The target is dihydroneopterin aldolase from Sphingomonadaceae.

Target sequence: MSLLFRFLPQGVNIAHAYVTRLDNYRVEMFLGIHASEQERPQPVLLTVEMLSLYDGPVEDEITQVVDYDFLRQEISRLASGQKFALQEHFCDRVAELCWAFAPVIAVAVESSKPNIYPDAAVGCRIVRLRRR

Starting minibinder sequence: SHVGEELAWALIEAALQAGVVSKEMVDILEDFAEVANNAKTQKDKERAVELLEEFKEAAGTDDPNLLKVIEEVKKEFQ

This is the structural model for those sequences.
Amino acid sequence: MSLLFRFLPQGVNIAHAYVTRLDNYRVEMFLGIHASEQERPQPVLLTVEMLSLYDGPVEDEITQVVDYDFLRQEISRLASGQKFALQEHFCDRVAELCWAFAPVIAVAVESSKPNIYPDAAVGCRIVRLRRR
Amino acid sequence: SHVGEELAWALIEAALQAGVVSKEMVDILEDFAEVANNAKTQKDKERAVELLEEFKEAAGTDDPNLLKVIEEVKKEFQ
Repeated sequence: MSLLFRFLPQGVNIAHAYVTRLDNYRVEMFLGIHASEQERPQPVLLTVEMLSLYDGPVEDEITQVVDYDFLRQEISRLASGQKFALQEHFCDRVAELCWAFAPVIAVAVESSKPNIYPDAAVGCRIVRLRRR
Repeated sequence: SHVGEELAWALIEAALQAGVVSKEMVDILEDFAEVANNAKTQKDKERAVELLEEFKEAAGTDDPNLLKVIEEVKKEFQ
């Protein structure tokens, strides 16, 4: 009905949403429930997708809002600072790091153990929303 | 349980594909995820469906994929 469009406010700001990603970031870490996984580090690939929400148009500098150097450094510190049994728990801890970026309101974190089997990787994917 | 966040992400992805993500929509999904994670009673399930209807209204679109995803998620609570 065209009447409804006449009542929409002028100047209503539509939020701008972007998903940015750190893709297949490789760390060596102790991750898994098997004894061998707790005794030797293995490669783990992390993919982090971050939904960022802005009040208005985004400038050509959107990638500078997410500090990937910081994110990579903090993931590596987390991975080397302790052993993990469950991929979901490690992914939860990685998701927590993403809240350092103020525009980020949701994250998806995926881990993959590419070398656990000769013919398959084993992975986990979680999604978390920033709590208000 | 984190089933609510997984469902919310599916809705976010569909909304992004439809070009309609807003702060209001994300706020509704935050509330939805909380309810969905803790849904035990029929009243909880009805609240989850109410939030999905609010999400649909906030999106304000007839995008067929988004509408389909909303209906599929609603079925989890009906």

Every verdict on binding here comes from a calculation on a predicted interface, so neither the structures nor the outcomes are measurements.

## Variant 1: E34K

Is E34K a mutation we'd regret ordering? Not really: predicted binding is about the same. The binder's Glu34, in helix 2, forms a salt bridge with the target's Arg131, and lysine puts a positive charge beside that arginine instead. Tolerating this reversal suggests the bridge contributes little. The starting design remains the incumbent, the best so far and the base for the next mutation.

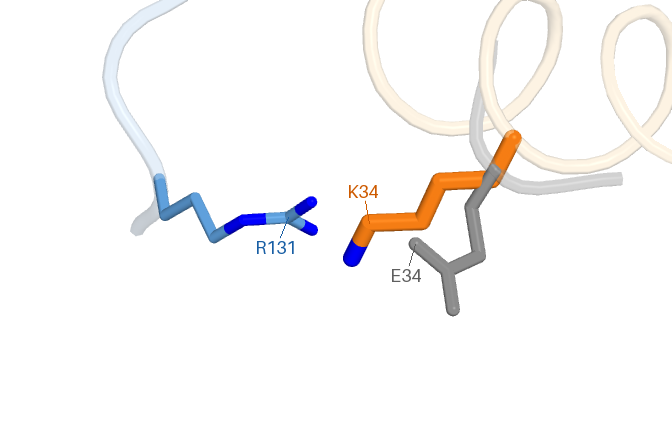
E34K beside the target's Arg131, with the old side chain in gray, the new one in orange and the target in blue. These views use one predicted model apiece and draw its polar contacts as dashes; the text counts only contacts that most of the models share.

## Variant 2: S22D

What is S22D likely to do to binding? Next to nothing, according to the prediction. The binder's Ser22 sits in a loop and only grazes the target's Ala15 and Leu53. Aspartate is just as peripheral, and the incumbent stays.

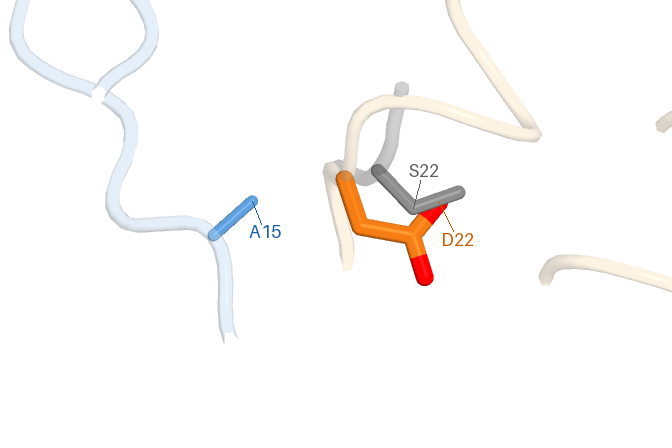
S22D near the target's Ala15.

## Variant 3: W9Q

Does W9Q cost us any binding? Yes, the predicted loss is large. In helix 1, the binder's Trp9 lies against the target's Glu49, Ala106, Val107, Ala108 and Val127. With glutamine, the binder cannot be placed reliably, so there are no new contacts to interpret. A polar amide is probably a poor cover for this mostly hydrophobic patch.

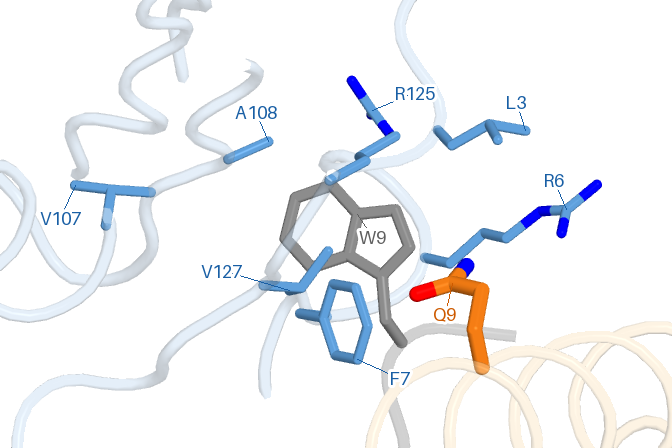
W9Q with nearby target residues, including Val107, Ala108 and Val127.

## Variant 4: E30Q

Is E30Q bad news for binding? No, good news: predicted binding improves. The binder's Glu30, in helix 2, touches the target's Leu129 and Arg131 and holds Arg132 through a salt bridge and a backbone hydrogen bond. Gln30 instead rests against Arg132 and hydrogen-bonds to the backbone of the target's Arg130. An amide can donate a hydrogen bond where a carboxylate cannot, which may suit this loop.

Elsewhere, the binder's Glu5 gains a hydrogen bond to the target's Leu129 backbone, and the binder's Val26 meets the target's Leu53. E30Q joins the incumbent.

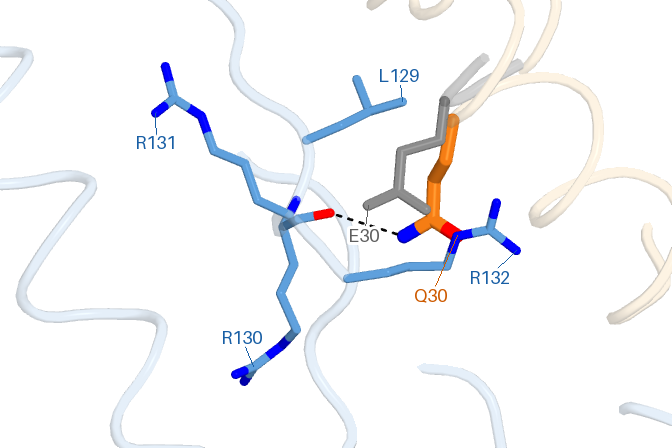
E30Q alongside the target's Leu129, Arg130, Arg131 and Arg132.

## Variant 5: E5I

Would the E5I variant bind more weakly than the incumbent, or more strongly? Far more weakly, the prediction says. The binder's Glu5, in helix 1, runs along the target's Val127, Arg128 and Leu129 and hydrogen-bonds to the Leu129 backbone. The isoleucine variant yields no trustworthy arrangement of the complex, plausibly because this position needs a polar tip.

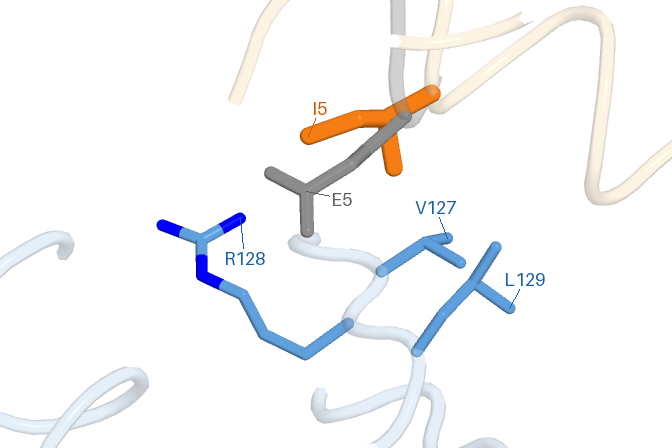
E5I by the target's Val127, Arg128 and Leu129.

## Variant 6: W9L

Would we regret ordering W9L? No, it improves predicted binding. The binder's Trp9 covers the target's Ala106, Val107, Ala108 and Val127, whereas Leu9 keeps Val127 and meets the target's Leu4 and Phe5 as the whole binder shifts.

The binder's Glu13 now touches the target's Phe5 and hydrogen-bonds to its Arg6 backbone, while the binder's Glu6 forms a salt bridge with the target's Arg125. In exchange, the binder's Ile12 and Leu16 leave the target's Leu51, and Glu5 on the binder loses its backbone bond. A smaller hydrophobic side chain may let helix 1 settle against the target's N-terminal loop. W9L is carried forward.

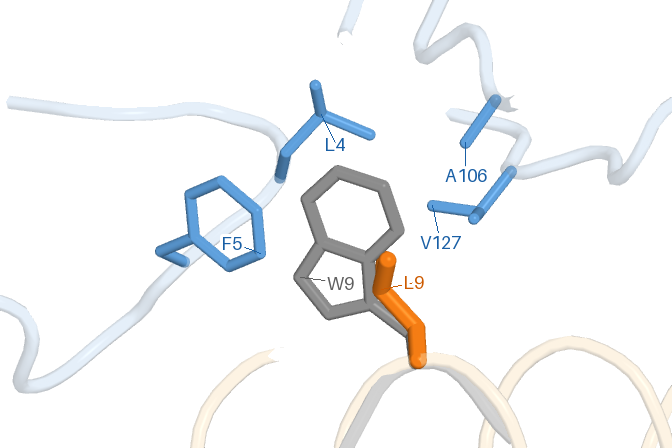
W9L, with the old binder laid onto the new pose, among the target's Leu4, Phe5, Ala106 and Val127.

## Variant 7: E5D

What should we expect E5D to do to binding? The prediction is that it helps. Like the binder's Glu5, Asp5 contacts the target's Arg128 and Leu129, but it adds a salt bridge with Arg131. The shorter acid seems to place its charge better. The binder's Gln30 also gains contact with Leu129, although its Glu6 loses the bridge to the target's Arg125. The incumbent now carries E30Q, W9L and E5D.

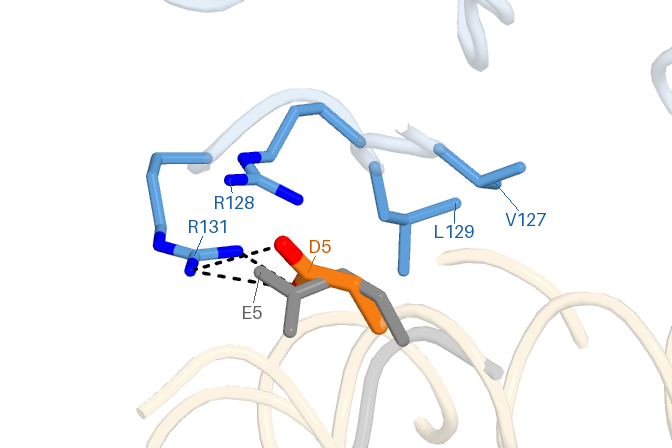
E5D with the target's Val127, Arg128, Leu129 and Arg131.

## Variant 8: L9Y

Does L9Y come at a price? Yes, modelled binding weakens. The binder's Leu9 touches the target's Leu4 and Val127, while tyrosine leaves Leu4 and spreads over Ala106, Ala108, Val127 and Leu129. The binder's Ala8 and Ile12 also reach Leu129, but its Glu13 loses the target's Phe5 and the bond to the Arg6 backbone. As with tryptophan, a bulky ring may favor the target's strands at the expense of its N-terminal loop.

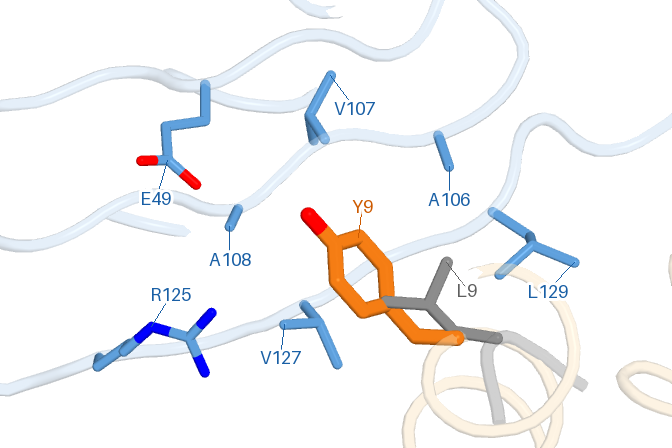
L9Y against target residues including Ala106, Ala108, Val127 and Leu129.

## Variant 9: D31T

Frankly, does D31T spell trouble? Yes, predicted binding suffers badly. The binder's Asp31, in helix 2, makes a salt bridge with the target's Arg132, and threonine offers only a neutral hydrogen bond. Farther away, the binder's Leu9 leaves the target's Leu4, and the binder's Glu13 loses backbone bonds to the target's Phe7 and Leu8. The charge pair may help seat the entire binder.

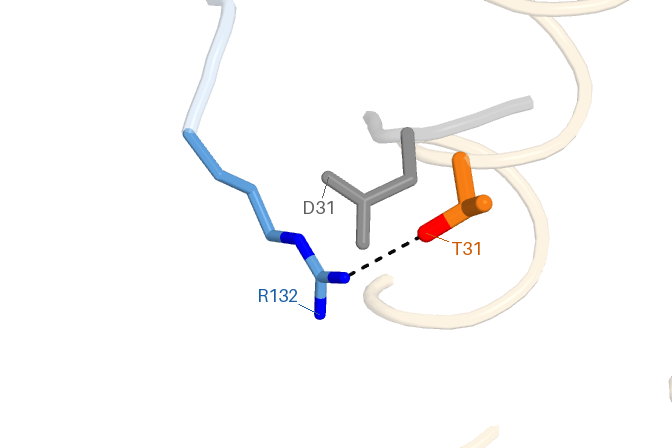
D31T next to the target's Arg132.

## Variant 10: Q30E

Would Q30E loosen or tighten the incumbent's grip? It is predicted to loosen it greatly. The binder's Gln30 contacts the target's Leu129 and Arg132 and bonds to the Arg130 backbone, but the restored glutamate merely brushes Leu129 and Arg130. It does not recover the salt bridge it made in the starting design, a reminder that a residue's contacts depend on the mutations around it.

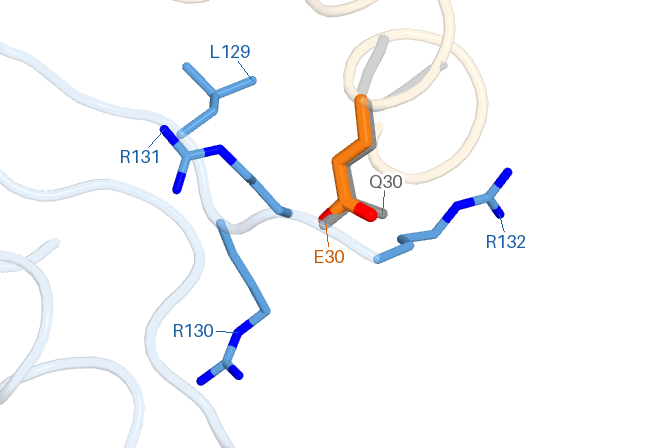
Q30E facing the target's Leu129 through Arg132.

## Variant 11: Q30D

Would ordering Q30D be a cause for regret? Probably, since computed binding gets worse. The binder trades Gln30's bond to the target's Arg130 backbone for salt bridges with Arg131 and Arg132 and a bond to the Arg132 backbone. That looks attractive, yet both acids trail glutamine here. The neutral amide's hydrogen bond may be worth more than additional charge pairs.

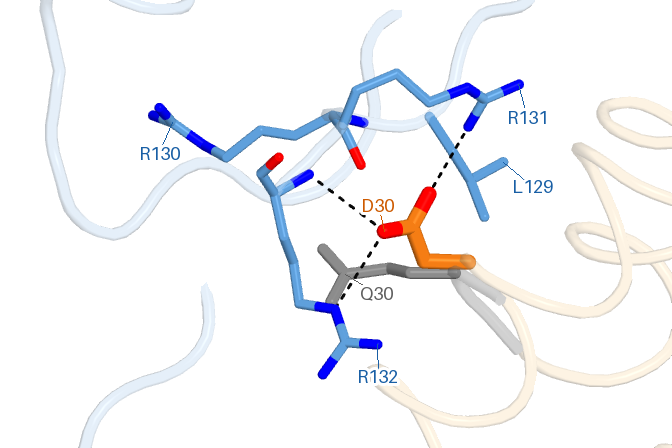
Q30D with the target's Leu129, Arg130, Arg131 and Arg132.

## Variant 12: L16V

How is L16V likely to affect binding? It is predicted to diminish it. The binder's Leu16, in helix 1, nestles against the target's Phe5 and Leu8, whereas valine contacts Ile14 and Ala17. The binder's Glu13 also loses its backbone bonds to the target's Arg6 and Phe7. Valine may lack the reach to support this part of the loop.

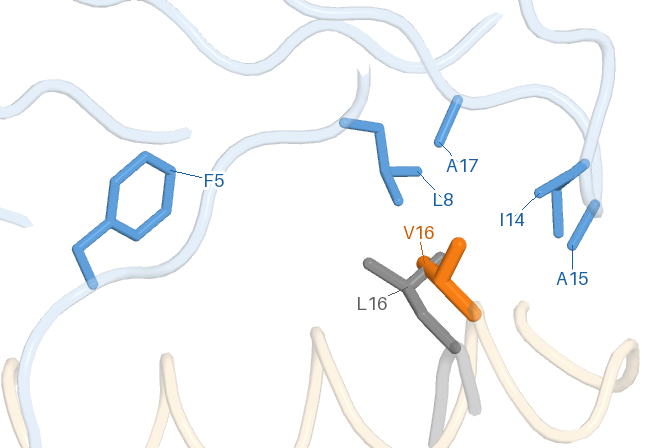
L16V among the target's Phe5, Leu8, Ile14, Ala15 and Ala17.

## Variant 13: D5Y

Do we give up any binding with D5Y? Yes, a great deal in the prediction. Tyrosine lies along the target's Val127, Arg128 and Leu129 but lacks the salt bridge that the binder's Asp5 makes with Arg131. Although the binder's Glu6 and Ile12 gain contacts, its His2, Val26 and Gln30 lose some. Together with E5I, this suggests that hydrophobic bulk cannot replace an acid at position 5.

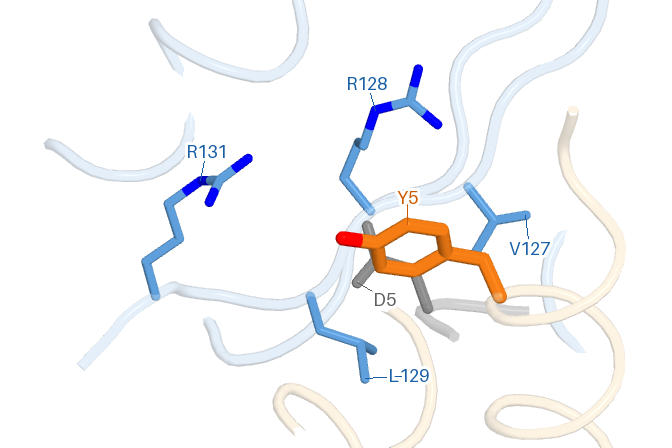
D5Y beside the target's Val127, Arg128, Leu129 and Arg131.

## Variant 14: L16R

Is L16R unwelcome news for binding? Yes, predicted binding falls sharply. Where the binder's Leu16 touches the target's Phe5 and Leu8, arginine keeps only Phe5. The binder shifts, its Leu9 parts from the target's Leu4, and its Glu13 loses backbone bonds to the target's Arg6 and Phe7. A long, charged side chain appears ill suited to this hydrophobic spot.

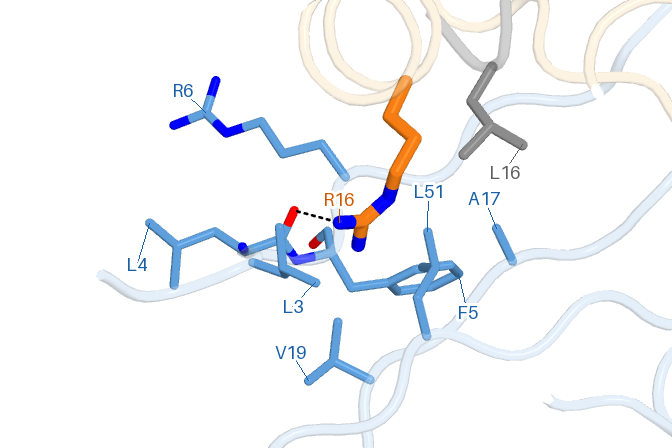
L16R with surrounding target residues, including Leu4, Phe5 and Arg6.

## Variant 15: L9I

Would the L9I variant be weaker or stronger than the incumbent? Probably neither, as predicted binding is roughly equal. Isoleucine keeps the contacts of the binder's Leu9 with the target's Leu4 and Val127, and adds Ala106, Arg128 and Leu129. The binder's Asp5 gains a bond to the Leu129 backbone, while its Glu13 loses part of its hold on the target's loop. These changes may cancel out, and Leu9 stays.

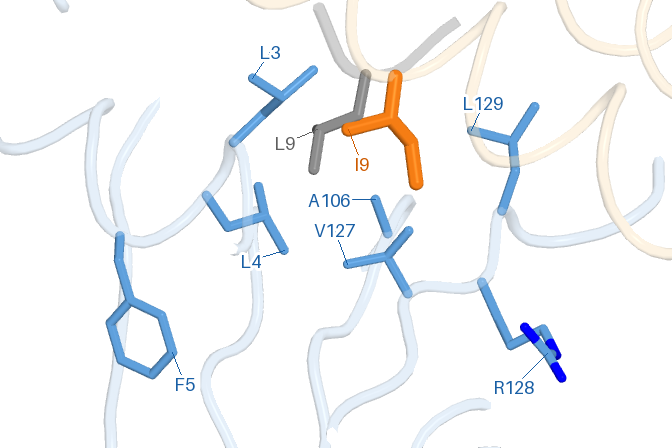
L9I amid target residues including Leu4, Ala106, Val127 and Leu129.

## Variant 16: N37A

Is N37A an order we'd wish we hadn't placed? Probably: modelled binding declines. Both Asn37 and alanine, in the binder's helix 2, only skim the target's Arg131. The binder's Asp27 loses its packing against the target's Arg132, while the binder's Asp5 gains a bond to the target's Leu129 backbone. These contacts do not clearly explain the decline.

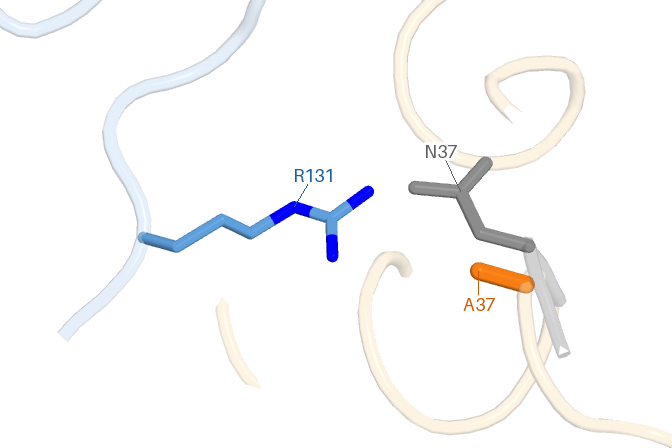
N37A near the target's Arg131.

## Variant 17: L9A

What is the likely effect of L9A? A steep drop in predicted binding. Unlike the binder's Leu9, alanine reaches only the target's Val127 and misses Leu4. The binder's Glu13 also loses the target's Phe5 and the bond to the Phe7 backbone. Alanine is presumably too small to span strand and loop as leucine and isoleucine do.

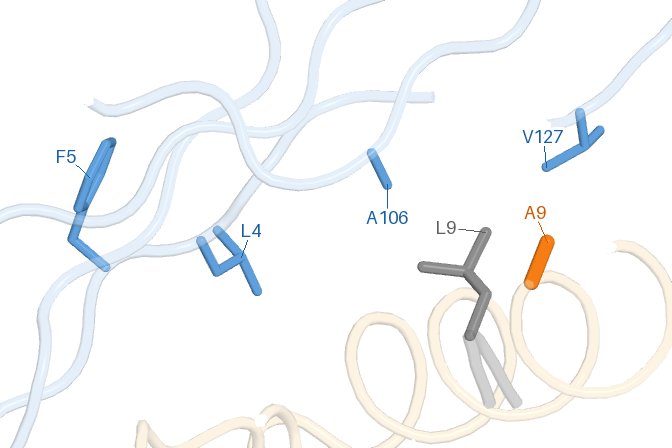
L9A with the target's Leu4, Phe5, Ala106 and Val127.

## Variant 18: H2F

Does H2F cost anything? No, computed binding holds about level. The binder's His2, in its opening loop, leans on the target's Arg128 and hydrogen-bonds to it. Phenylalanine keeps the contact without the bond, and the binder's Asp5 gains a bond to the target's Leu129 backbone. Either ring seems adequate, and the incumbent keeps histidine.

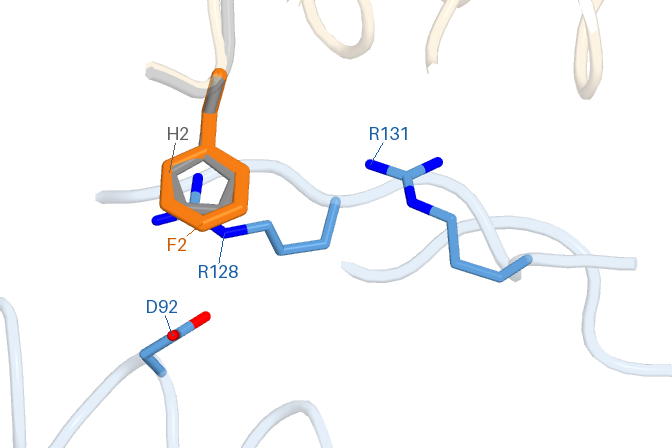
H2F by the target's Asp92, Arg128 and Arg131.

## Variant 19: E13Q

Honestly, is E13Q bad for binding? Yes, it is predicted to weaken it. The binder's Glu13, in helix 1, lies against the target's Phe5, Phe7 and Leu8 and hydrogen-bonds to the backbone of Arg6, Phe7 and Leu8. Glutamine retains only the Phe5 contact, and the binder's Leu16 loses Leu8 too. A carboxylate is probably better than an amide at accepting bonds from a run of backbone NH groups.

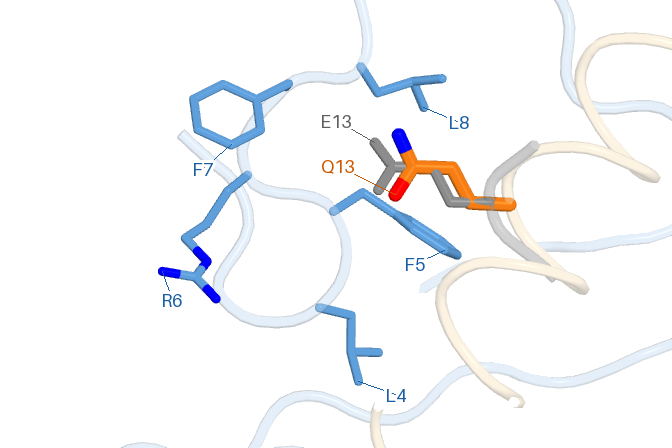
E13Q along the target's loop from Leu4 to Leu8.

## What this target wants

The best design overall is variant 7, which combines E5D, W9L and E30Q and is predicted to bind far better than the start, with a confidently modelled interface.

Final sequence: SHVGDELALALIEAALQAGVVSKEMVDILQDFAEVANNAKTQKDKERAVELLEEFKEAAGTDDPNLLKVIEEVKKEFQ

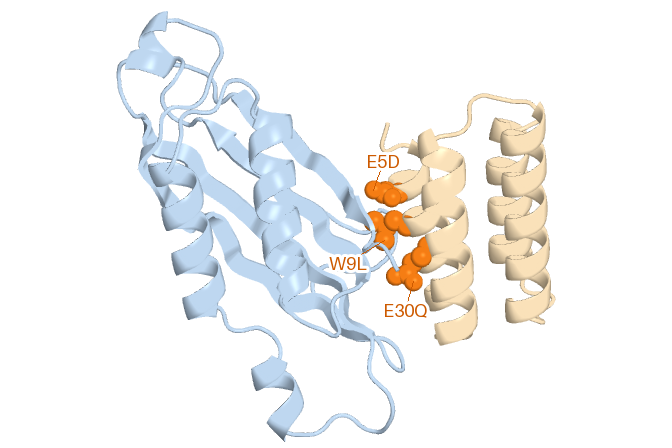
The whole final complex, with the target in pale blue, the binder in pale orange and the side chains that differ from the start as orange spheres.

The predictions favor a binder that holds both the target's N-terminal loop and its arginine-rich C-terminal stretch. On helix 1, binder position 9 does best with a medium aliphatic side chain, leucine or isoleucine, spanning the target's Leu4 and Val127. Position 13 favors glutamate for the loop's backbone, and position 16 favors leucine against the target's Phe5 and Leu8. Position 5 calls for an acid, preferably aspartate, near the target's Arg131.

On helix 2, the predictions favor glutamine at position 30 for the target's Arg130 backbone and aspartate at 31 for its Arg132. The binder's Gln17, Val26 and Asp27 also make contacts but are untested, and its Asn37 is preferred to alanine for unclear reasons. Binder positions 2, 22 and 34 tolerate the mutations tried.

The choices to avoid, by these predictions, are aromatic, tiny or polar side chains at 9, hydrophobic ones at 5, valine or arginine at 16, and neutral replacements for the acids at 13 and 31. Acids are also disfavored at 30, however inviting the target's nearby arginines look.